# Side-chain replacements in a minibinder against a DUF4435 protein

The target was a DUF4435 domain-containing protein from Vibrionaceae, possibly represented here by a single domain.

Target sequence: MIPQYKTEYMSSVGLLYRQLQDVEIYVEDQDSEVFYCNLFTRLLQGVASIKKVIPLNGRKNVIDSAKSEPNDSPKVFIIDGDLFWSSQTFVNDNDRLYIHDFYCVENALFCANAAAKIVQESLGNVTFEQAKALLKWDEWVEEISPHLIRLFVLFSVSFKLKPSVKTTSRGFTSIITQPKNGLPKLDEAKVEQQYQEVLEALRLDYTDEQIESELADVLGFAEEHDLRIVSGKDFLVPLMCFKIKEVCGITLSVNSRNYRLSSHCDLDSLEPLKEFISRIIARYKPSH

Starting sequence of the 64-residue minibinder: MRMSPSEIMRLMRLWRRLRRALRRHGPGSPEARRARRRLRRAYAAAGTPPSIADRSIALQERRV

Backbone model:
């Protein structure tokens, strides 16, 4: 008796395995991998199946892989906008490389509806609309936006003119205060101090006229993007988490918050990414 | 540098009005000229030299 089954199964398994892959997705950061997968599950529902999101441990590695990876199957390489995007100094010459039109993917998590869902779930006795009302989201965003946008306009100029100047690396704690009867919140005086320190560092090498010219250019760009130019990861999401805790008392670990926010956030800001992924997939499908 | 947080937000609102006027009425329209004039005045009030303001406005109009 001669067994023939193994050879037949091997060719069938190989064919079926290839048919299960719609697109390979490469991202910068392992820290964002889990909630990126959650976002893609929601964003690509009914459009594509993905096997995994592959972190490449940095912007440079993602850009290099977008150049070197074989063009034999659908692959998408995703980088954050960072200051490269807001300073308008990055030229994308690769049709498989997507740069977000916001500072980082965590900007998608900065969402009133997602925050309200967490408040609602935490209180357990309020409607969604009542949870939104408790946040006073629009009033709060109006309060913080002028200071953060102004700061990041200057950070974008600094990145273009003198990238050695420390900006975002000073971190969130450099711009918050601890009121005696409350949670950390934005400190306008500390924001102004950071602004002046960066401005003075630029003045060592550039005239006020040169700096003003660059500020005017970035400001014209920033008007369409508002808080999208501000770091979600290091600034907006931490501030939102203090707002959530103020309203309902919950403290979230970074991973828990990002996952929960990614489950409820509006996906409108990611629609251009969905369109990009769809175009890449379509490139490798037969058409008439 | 006299661009306070409030001046930044005012400039951004006036930029939005200019982009809307350009898209709806065109670059030569009375609406676009009025929006452009208001934006130039806001730059002047913030201390931006006229030549810098004009160059920045022209640069961003090409993107509309």
């Amino acid at each position: 008796m001669i067994p023939q089954y193994k050879t037949e199964y091997m060719s069938s398994v190989g064919l079926l395995y290839r048919q299960l892959q719609d697109v390979e997705i490469y991202v910068e950061d392992q820290d964002s991998e889990v909630f990126y997968c959650n976002l893609f599950t929601r964003l690509l529902q009914g459009v594509a199946s993905i096997k995994k999101v592959i972190p490449l441990n940095g912007r440079k590695n993602v850009i290099d892989s977008a150049k070197s990876e074989p063009n034999d199957s659908p692959k998408v390489f995703i980088i954050d906008g960072d200051l490269f995007w807001s300073s308008q100094t990055f030229v994308n010459d690769n049709d498989r490389l997507y740069i977000h039109d916001f500072y980082c993917v965590e900007n998608a998590l900065f969402c009133a509806n997602a925050a309200a869902k967490i408040v609602q779930e935490s209180l357990g006795n309020v409607t969604f609309e009542q949870a939104k009302a408790l946040l006073k989201w629009d009033e709060w965003v109006e309060e913080i936006s002028p200071h953060l946008i102004r700061l990041f306009v200057l950070f974008s100029v600094s990145f273009k003119l003198k990238p050695s100047v420390k900006t975002t690396s000073r971190g969130f704690t450099s711009i918050i205060t601890q009121p005696k009867n409350g949670l950390p919140k934005l400190d306008e005086a500390k924001v102004e101090q950071q602004y002046q320190e960066v401005l003075e560092a630029l003045r060592l090498d550039y005239t006020d006229e040169q700096i003003e010219s660059e500020l005017a250019d970035v400001l014209g760009f920033a008007e369409e993007h508002d808080l999208r130019i501000v770091s979600g990861k290091d600034f907006l999401v931490p501030l939102m988490c203090f707002k959530i805790k103020e309203v309902c008392g919950i403290t979230l670990s970074v991973n828990s918050r990002n996952y929960r926010l990614s489950s409820h956030c509006d996906l409108d800001s990611l629609e251009p990414l969905k369109e990009f992924i769809s175009r890449i997939i379509a490139r490798y499908k037969p058409s008439h | 540098m006299r661009m306070s947080p409030s001046e930044i937000m005012r400039l951004m609102r006036l930029w939005r009005r200019l982009r809307r006027a350009l898209r709806r009425h065109g670059p030569g329209s009375p609406e676009a000229r009025r929006a452009r004039r208001r934006l130039r005045r806001a730059y002047a009030a913030a201390g931006t030299p006229p030549s810098i303001a004009d160059r920045s406005i022209a640069l961003q109009e090409r993107r509309v």

All structures and binding outcomes described here came from computation, and none was measured in the laboratory.

The site lay mainly along a target helix spanning D208 to E224. This helix was rich in acidic residues, but its exposed face also included the small A216 and G220 and the hydrophobic L219. A neighbouring target helix contributed P146, H147, I149 and R150, and loops supplied Q88 and D226.

The starting binder had three helices. Helix 1 reached from target P146 across L219 to the acidic group of E223, E224 and D226. Helix 2 touched target A216, helix 3 followed the target from E209 to G220, and the binder's N-terminal loop lay near target L199 and R150. Each round altered the best design so far, the incumbent, and was judged against it.

## Round 1: R16K and R55S

Together, the binder replacements R16K and R55S were predicted to be severely damaging. In the incumbent, R16 on helix 1 formed a salt bridge with target D226, while R55 on helix 3 paired with target D217 and hydrogen-bonded to S213. The variant could not be placed reliably on the target, so its contacts were unknown.

Lysine retains the charge of arginine with less reach, whereas serine gives up both charge and length. Poorer pairing with the acidic surface was a plausible cause, although neither replacement could be blamed individually. Both were discarded.

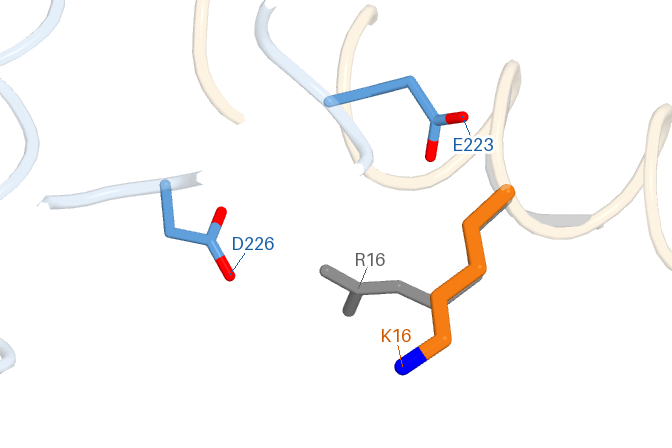
R16K overlaid on the earlier design's pose near target E223 and D226, with the old side chain in gray, the new one in orange and target residues in blue. Only one of the repeated predictions is pictured each time, with dashes for its possible hydrogen bonds; the description keeps to bonds found in a majority of the models.

## Round 2: P49M and L59V

Combining P49M with L59V was predicted to be strongly deleterious. Binder P49, in the loop before helix 3, had only grazed target E212, and L59 on that helix had rested against target D217. No dependable model of the new complex emerged. Methionine would free a backbone that proline had restrained, and valine is shorter than leucine and less suited to a helix. Either effect might have disturbed helix 3, and the starting design was retained.

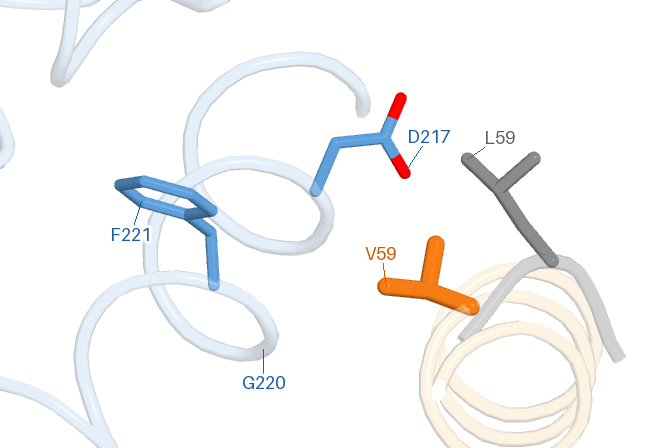
L59V superimposed on the earlier pose, with target D217, G220 and F221.

## Round 3: P49Y

P49Y alone was predicted to be highly damaging and was rejected. The binder's proline had made only glancing contact with target E212, yet with tyrosine there the binding arrangement became uncertain. So marginal a contact did not explain so large an effect. The proline may have shaped the turn into helix 3, or the aromatic ring may have been too bulky for this position.

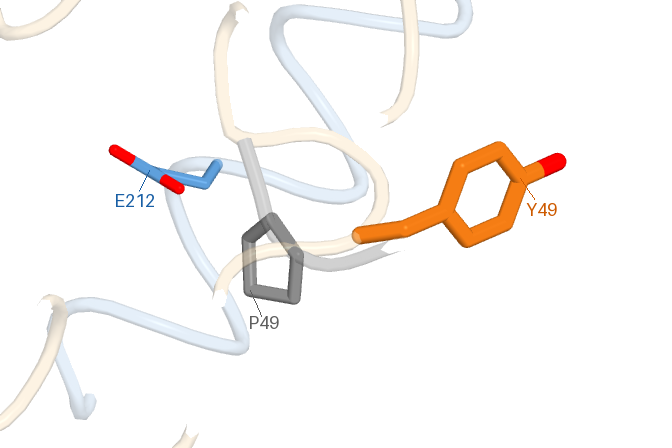
P49Y placed on the earlier pose beside target E212.

## Round 4: R63T

The prediction for R63T, near the end of binder helix 3, was deleterious. Arginine had hydrogen-bonded to target Q88, whereas threonine made no persistent contact. Elsewhere on the helix, binder I52 lost its packing against target E212, and binder S56 lost its hydrogen bond to the backbone of target A216. The long arginine may therefore have acted as a tether that helped seat the whole helix. It was kept.

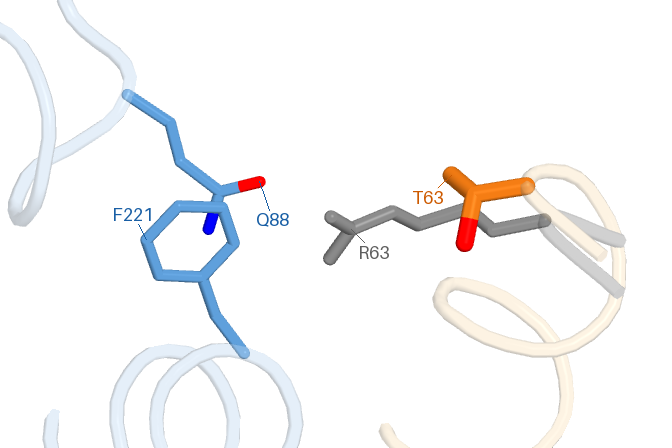
R63T with target Q88 and F221.

## Round 5: Y43Q and R63H

A variant carrying Y43Q and R63H was predicted to be severely damaged relative to the incumbent. Y43 on binder helix 2 had lain against target A216, and R63 had reached target Q88. What the new residues did could not be established, because no trustworthy placement was found. Glutamine lacks the broad ring of tyrosine and histidine lacks the reach of arginine, so both contacts may have suffered. This round could not separate the two effects, and neither replacement was adopted.

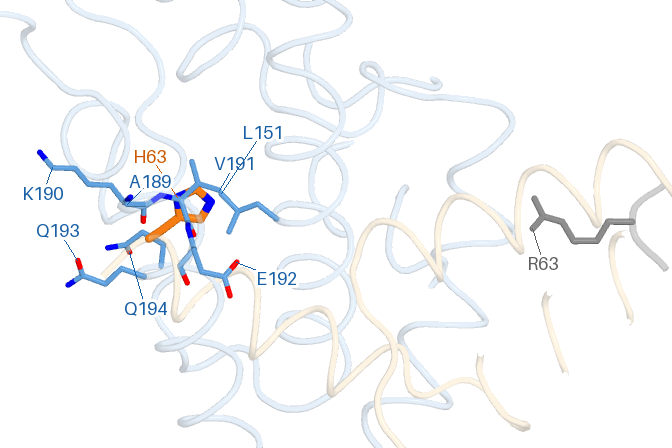
R63H overlaid on the earlier pose, with target L151 and A189 through Q194.

## Round 6: M12I and W15F

M12I and W15F, both on binder helix 1, were jointly predicted to be deleterious. Isoleucine preserved the packing of M12 against target I149, L219 and E223 but no longer reached D226. Phenylalanine, like tryptophan, lay against target G220 and E223. Binder M1 also lost contact with target L215.

Since most contacts survived, they offered only a partial explanation. A branched side chain and a smaller ring may have filled the same space less well. The starting design remained the incumbent.

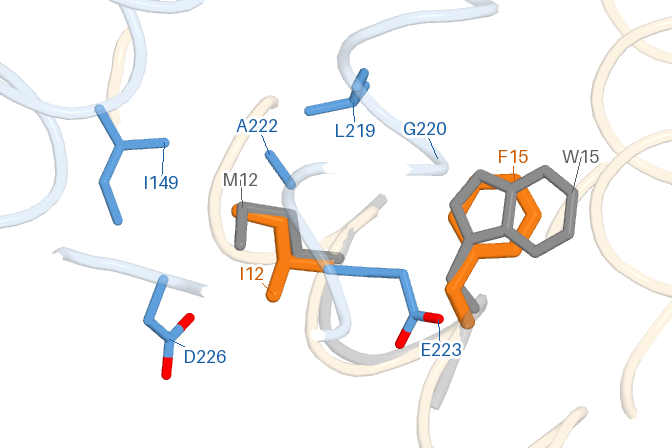
M12I and W15F among target I149, L219, G220, A222, E223 and D226.

## Round 7: S4T and S56A

The pair S4T and S56A was predicted to be advantageous. In the binder's N-terminal loop, T4 brushed target R150 just as serine had. On helix 3, A56 still packed against target A216 but gave up the serine's hydrogen bond to that residue's backbone. Binder M1 again lost contact with target L215.

No new contact accounted for the gain. Alanine favors helices and might suit the small nonpolar surface of target A216, but a contribution from T4 could not be excluded. Both replacements entered the new incumbent.

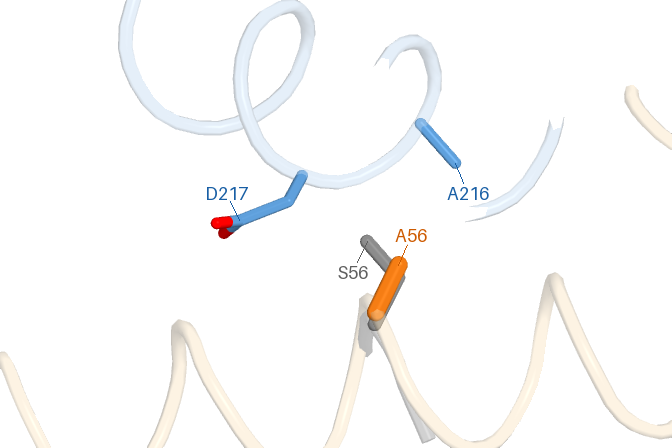
S56A beside target A216 and D217.

## Round 8: R2F

R2F, in the binder's N-terminal loop, was predicted to be neutral. Arginine had touched target L199 while sitting close to the like charge of target R203. Phenylalanine removed that potential repulsion and spread across target L199, D208, I211, E212 and L215. The broader contact brought no evident advantage, perhaps because a terminal loop is costly to immobilize or because the ring partly covered acidic groups. The incumbent kept R2.

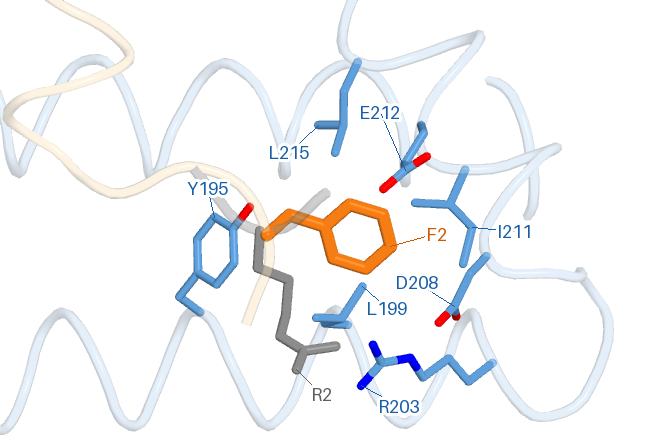
R2F with target L199, R203, D208, I211, E212 and L215.

## Round 9: M12W

Enlarging binder position 12 through M12W was predicted to be tolerated, with no net gain. Tryptophan maintained the contacts with target I149, L219 and E223, and touched A222 instead of D226.

Other binder residues adjusted. W15 gained packing against target L219, and R55 and R63 gained salt bridges with target D217 and E223, respectively. In exchange, L11 lost contact with target L219, R16 lost its salt bridge with target D226, and R19 lost its hydrogen bond to the backbone of target G220. These changes may have cancelled out, and M12 stayed.

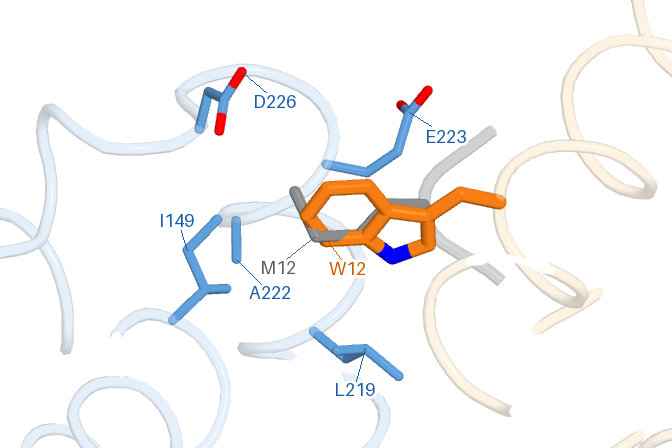
M12W among target I149, L219, A222, E223 and D226.

## Round 10: Y43Q

Made on its own, Y43Q was predicted to be strongly deleterious. In the current incumbent, this helix 2 tyrosine covered target A216 and L219, whereas the glutamine variant had no well-defined position on the target. A flexible polar amide was probably a poor substitute for a ring over that nonpolar patch. Y43Q might thus have sufficed to cause the result of round 5, although the effect of R63H remained unknown. Y43 was retained.

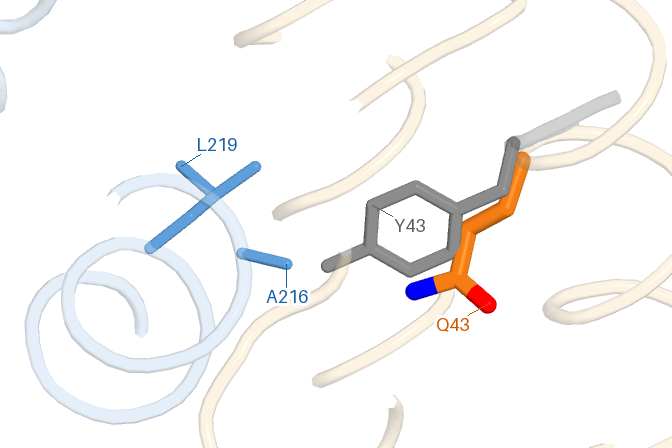
Y43Q superimposed on the earlier pose, with target A216 and L219.

## Round 11: M3P

A beneficial effect was predicted for M3P in the binder's N-terminal loop. Proline preserved the backbone hydrogen bond that methionine had made to target R150, and the backbone of binder M1 now bonded to R150 as well. Because proline restricts backbone rotation, it may have held the loop in a shape that presented carbonyl groups to the arginine. P3 joined T4 and A56 in the incumbent.

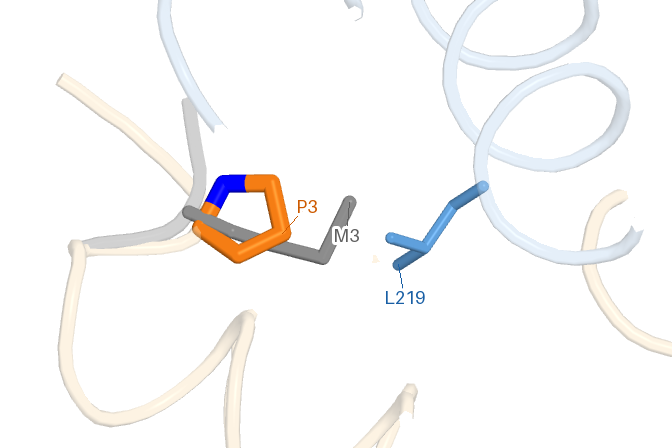
M3P with target L219.

## Round 12: P5Y

P5Y, at the start of binder helix 1, was predicted to be highly damaging. The compact proline had nestled against target P146, H147 and R150, and the tyrosine variant yielded no reliable complex. The larger ring may not have fitted there, and the helix may also have missed a residue well suited to its first turn. The replacement was dropped.

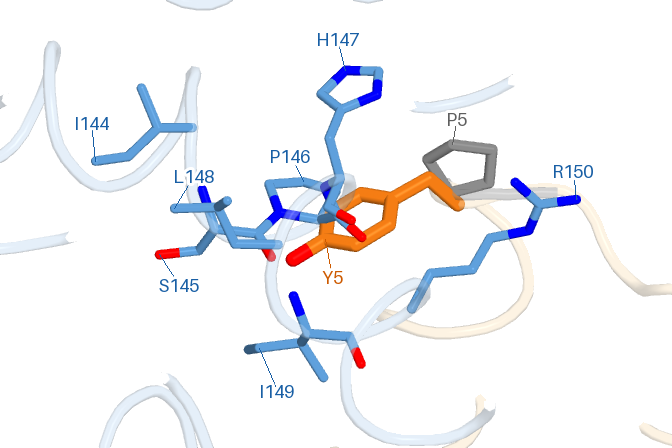
P5Y placed on the earlier pose alongside target I144 through R150.

## Round 13: R19Y

For R19Y, the predicted effect was severely deleterious. R19 on binder helix 1 had packed against target E223 and E224, formed salt bridges with both, and hydrogen-bonded to the backbone of target G220. The variant's placement was too uncertain for contacts to be assigned. Tyrosine can pack and donate a hydrogen bond but has no positive charge, which suggested that charge pairing mattered at this acidic patch. R19 remained.

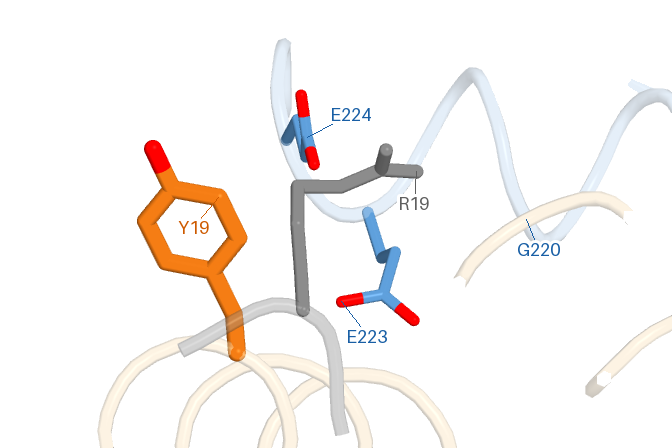
R19Y overlaid on the earlier pose, with target G220, E223 and E224.

## Round 14: Q60F

On binder helix 3, Q60F was predicted to be advantageous. Glutamine had hydrogen-bonded to the backbone and side chain of target D217 and touched G220. Phenylalanine surrendered those bonds and lay against target G220 and E223.

Glycine leaves a flat opening on a helix, which an aromatic ring can cover. Such packing may have been worth more than hydrogen bonds for which water could compete. F60 was carried forward.

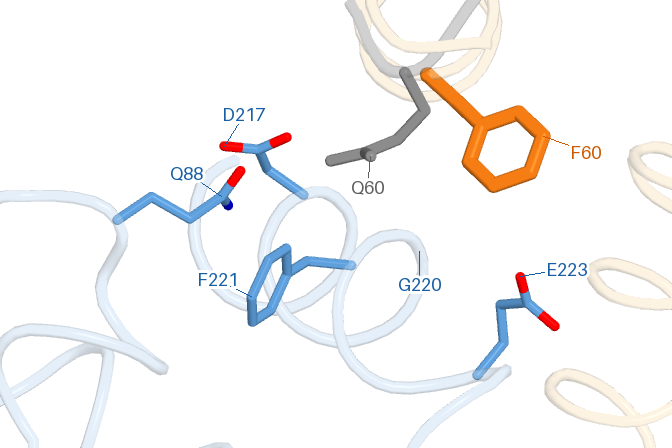
Q60F with target Q88, D217, G220, F221 and E223.

## Round 15: I8V

The replacement I8V on binder helix 1 was predicted to be neutral. Isoleucine had contacted target R150 and L219, while the shorter valine reached only R150. Other binder residues near target L219 may have made the lost contact dispensable. With nothing gained, the incumbent kept I8.

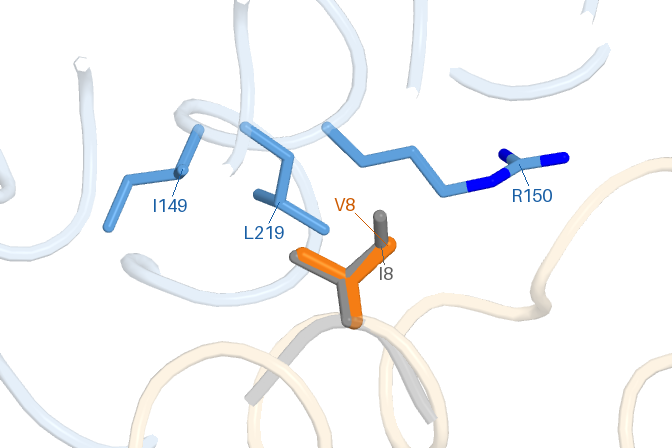
I8V near target I149, R150 and L219.

## Round 16: S51A

S51A was predicted to be tolerated, leaving the design about level with the incumbent. Neither serine nor alanine at this position on binder helix 3 made lasting contact with the target, consistent with the lack of effect. It was not carried forward.

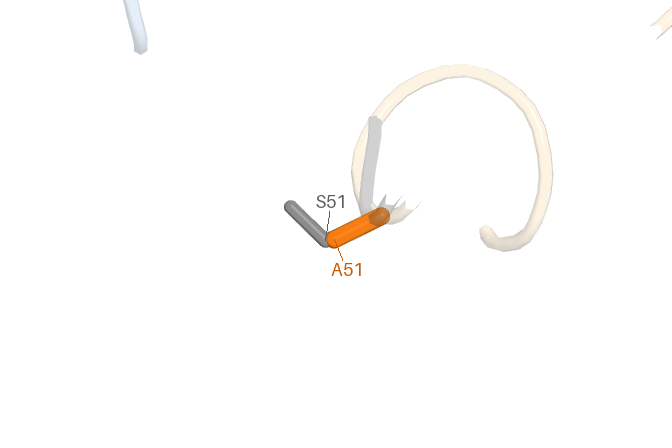
S51A, with no target residue close enough to be drawn.

## The design carrying M3P, S4T, S56A and Q60F

The best design overall was the incumbent established in round 14. Together, its four replacements were predicted to be strongly beneficial relative to the start, and its interface was modelled with confidence.

Final sequence: MRPTPSEIMRLMRLWRRLRRALRRHGPGSPEARRARRRLRRAYAAAGTPPSIADRAIALFERRV

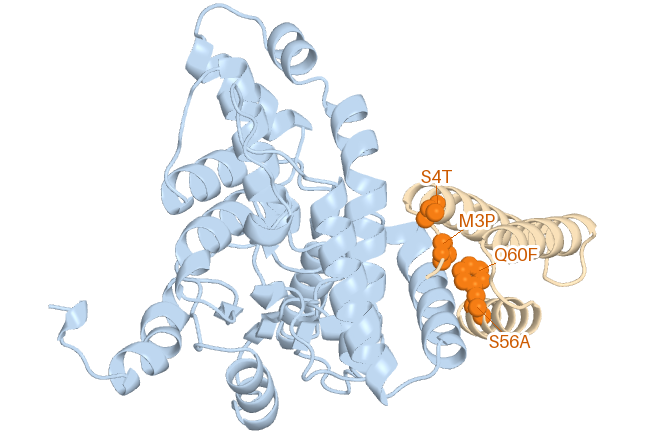
The whole final complex, with the target in pale blue, the binder in pale orange and the side chains that differ from the start as orange spheres.

## What the predictions favored

The predictions favored a nonpolar centre over target I149, A216, L219 and G220, supplied by binder L11, M12, W15, Y43, A56 and F60. Aromatic rings at binder positions 43 and 60 had the most direct support, while A56 was beneficial only as tested with T4. Around this centre, long basic side chains complemented the target's acids. In the final model, binder R16 paired with target E223 and D226, R19 with E223 and E224, and R63 with D217. Binder R63 also hydrogen-bonded to target Q88, and R55 to target S213. Proline was preferred at binder positions 3, 5 and 49, plausibly for its compactness and control of the backbone.

The binder replacements most clearly disfavored were tyrosine at 5, 19 or 49, glutamine at 43 and, less severely, threonine at 63. R16K with R55S, P49M with L59V, and M12I with W15F were disfavored as pairs. Positions 2, 8, 12 and 51 each accepted an alternative without benefit. Overall, predicted binding was best served by aromatic cover over the target's small helical residues, arginines at its acidic rim, and prolines near the starts of binder helices 1 and 3.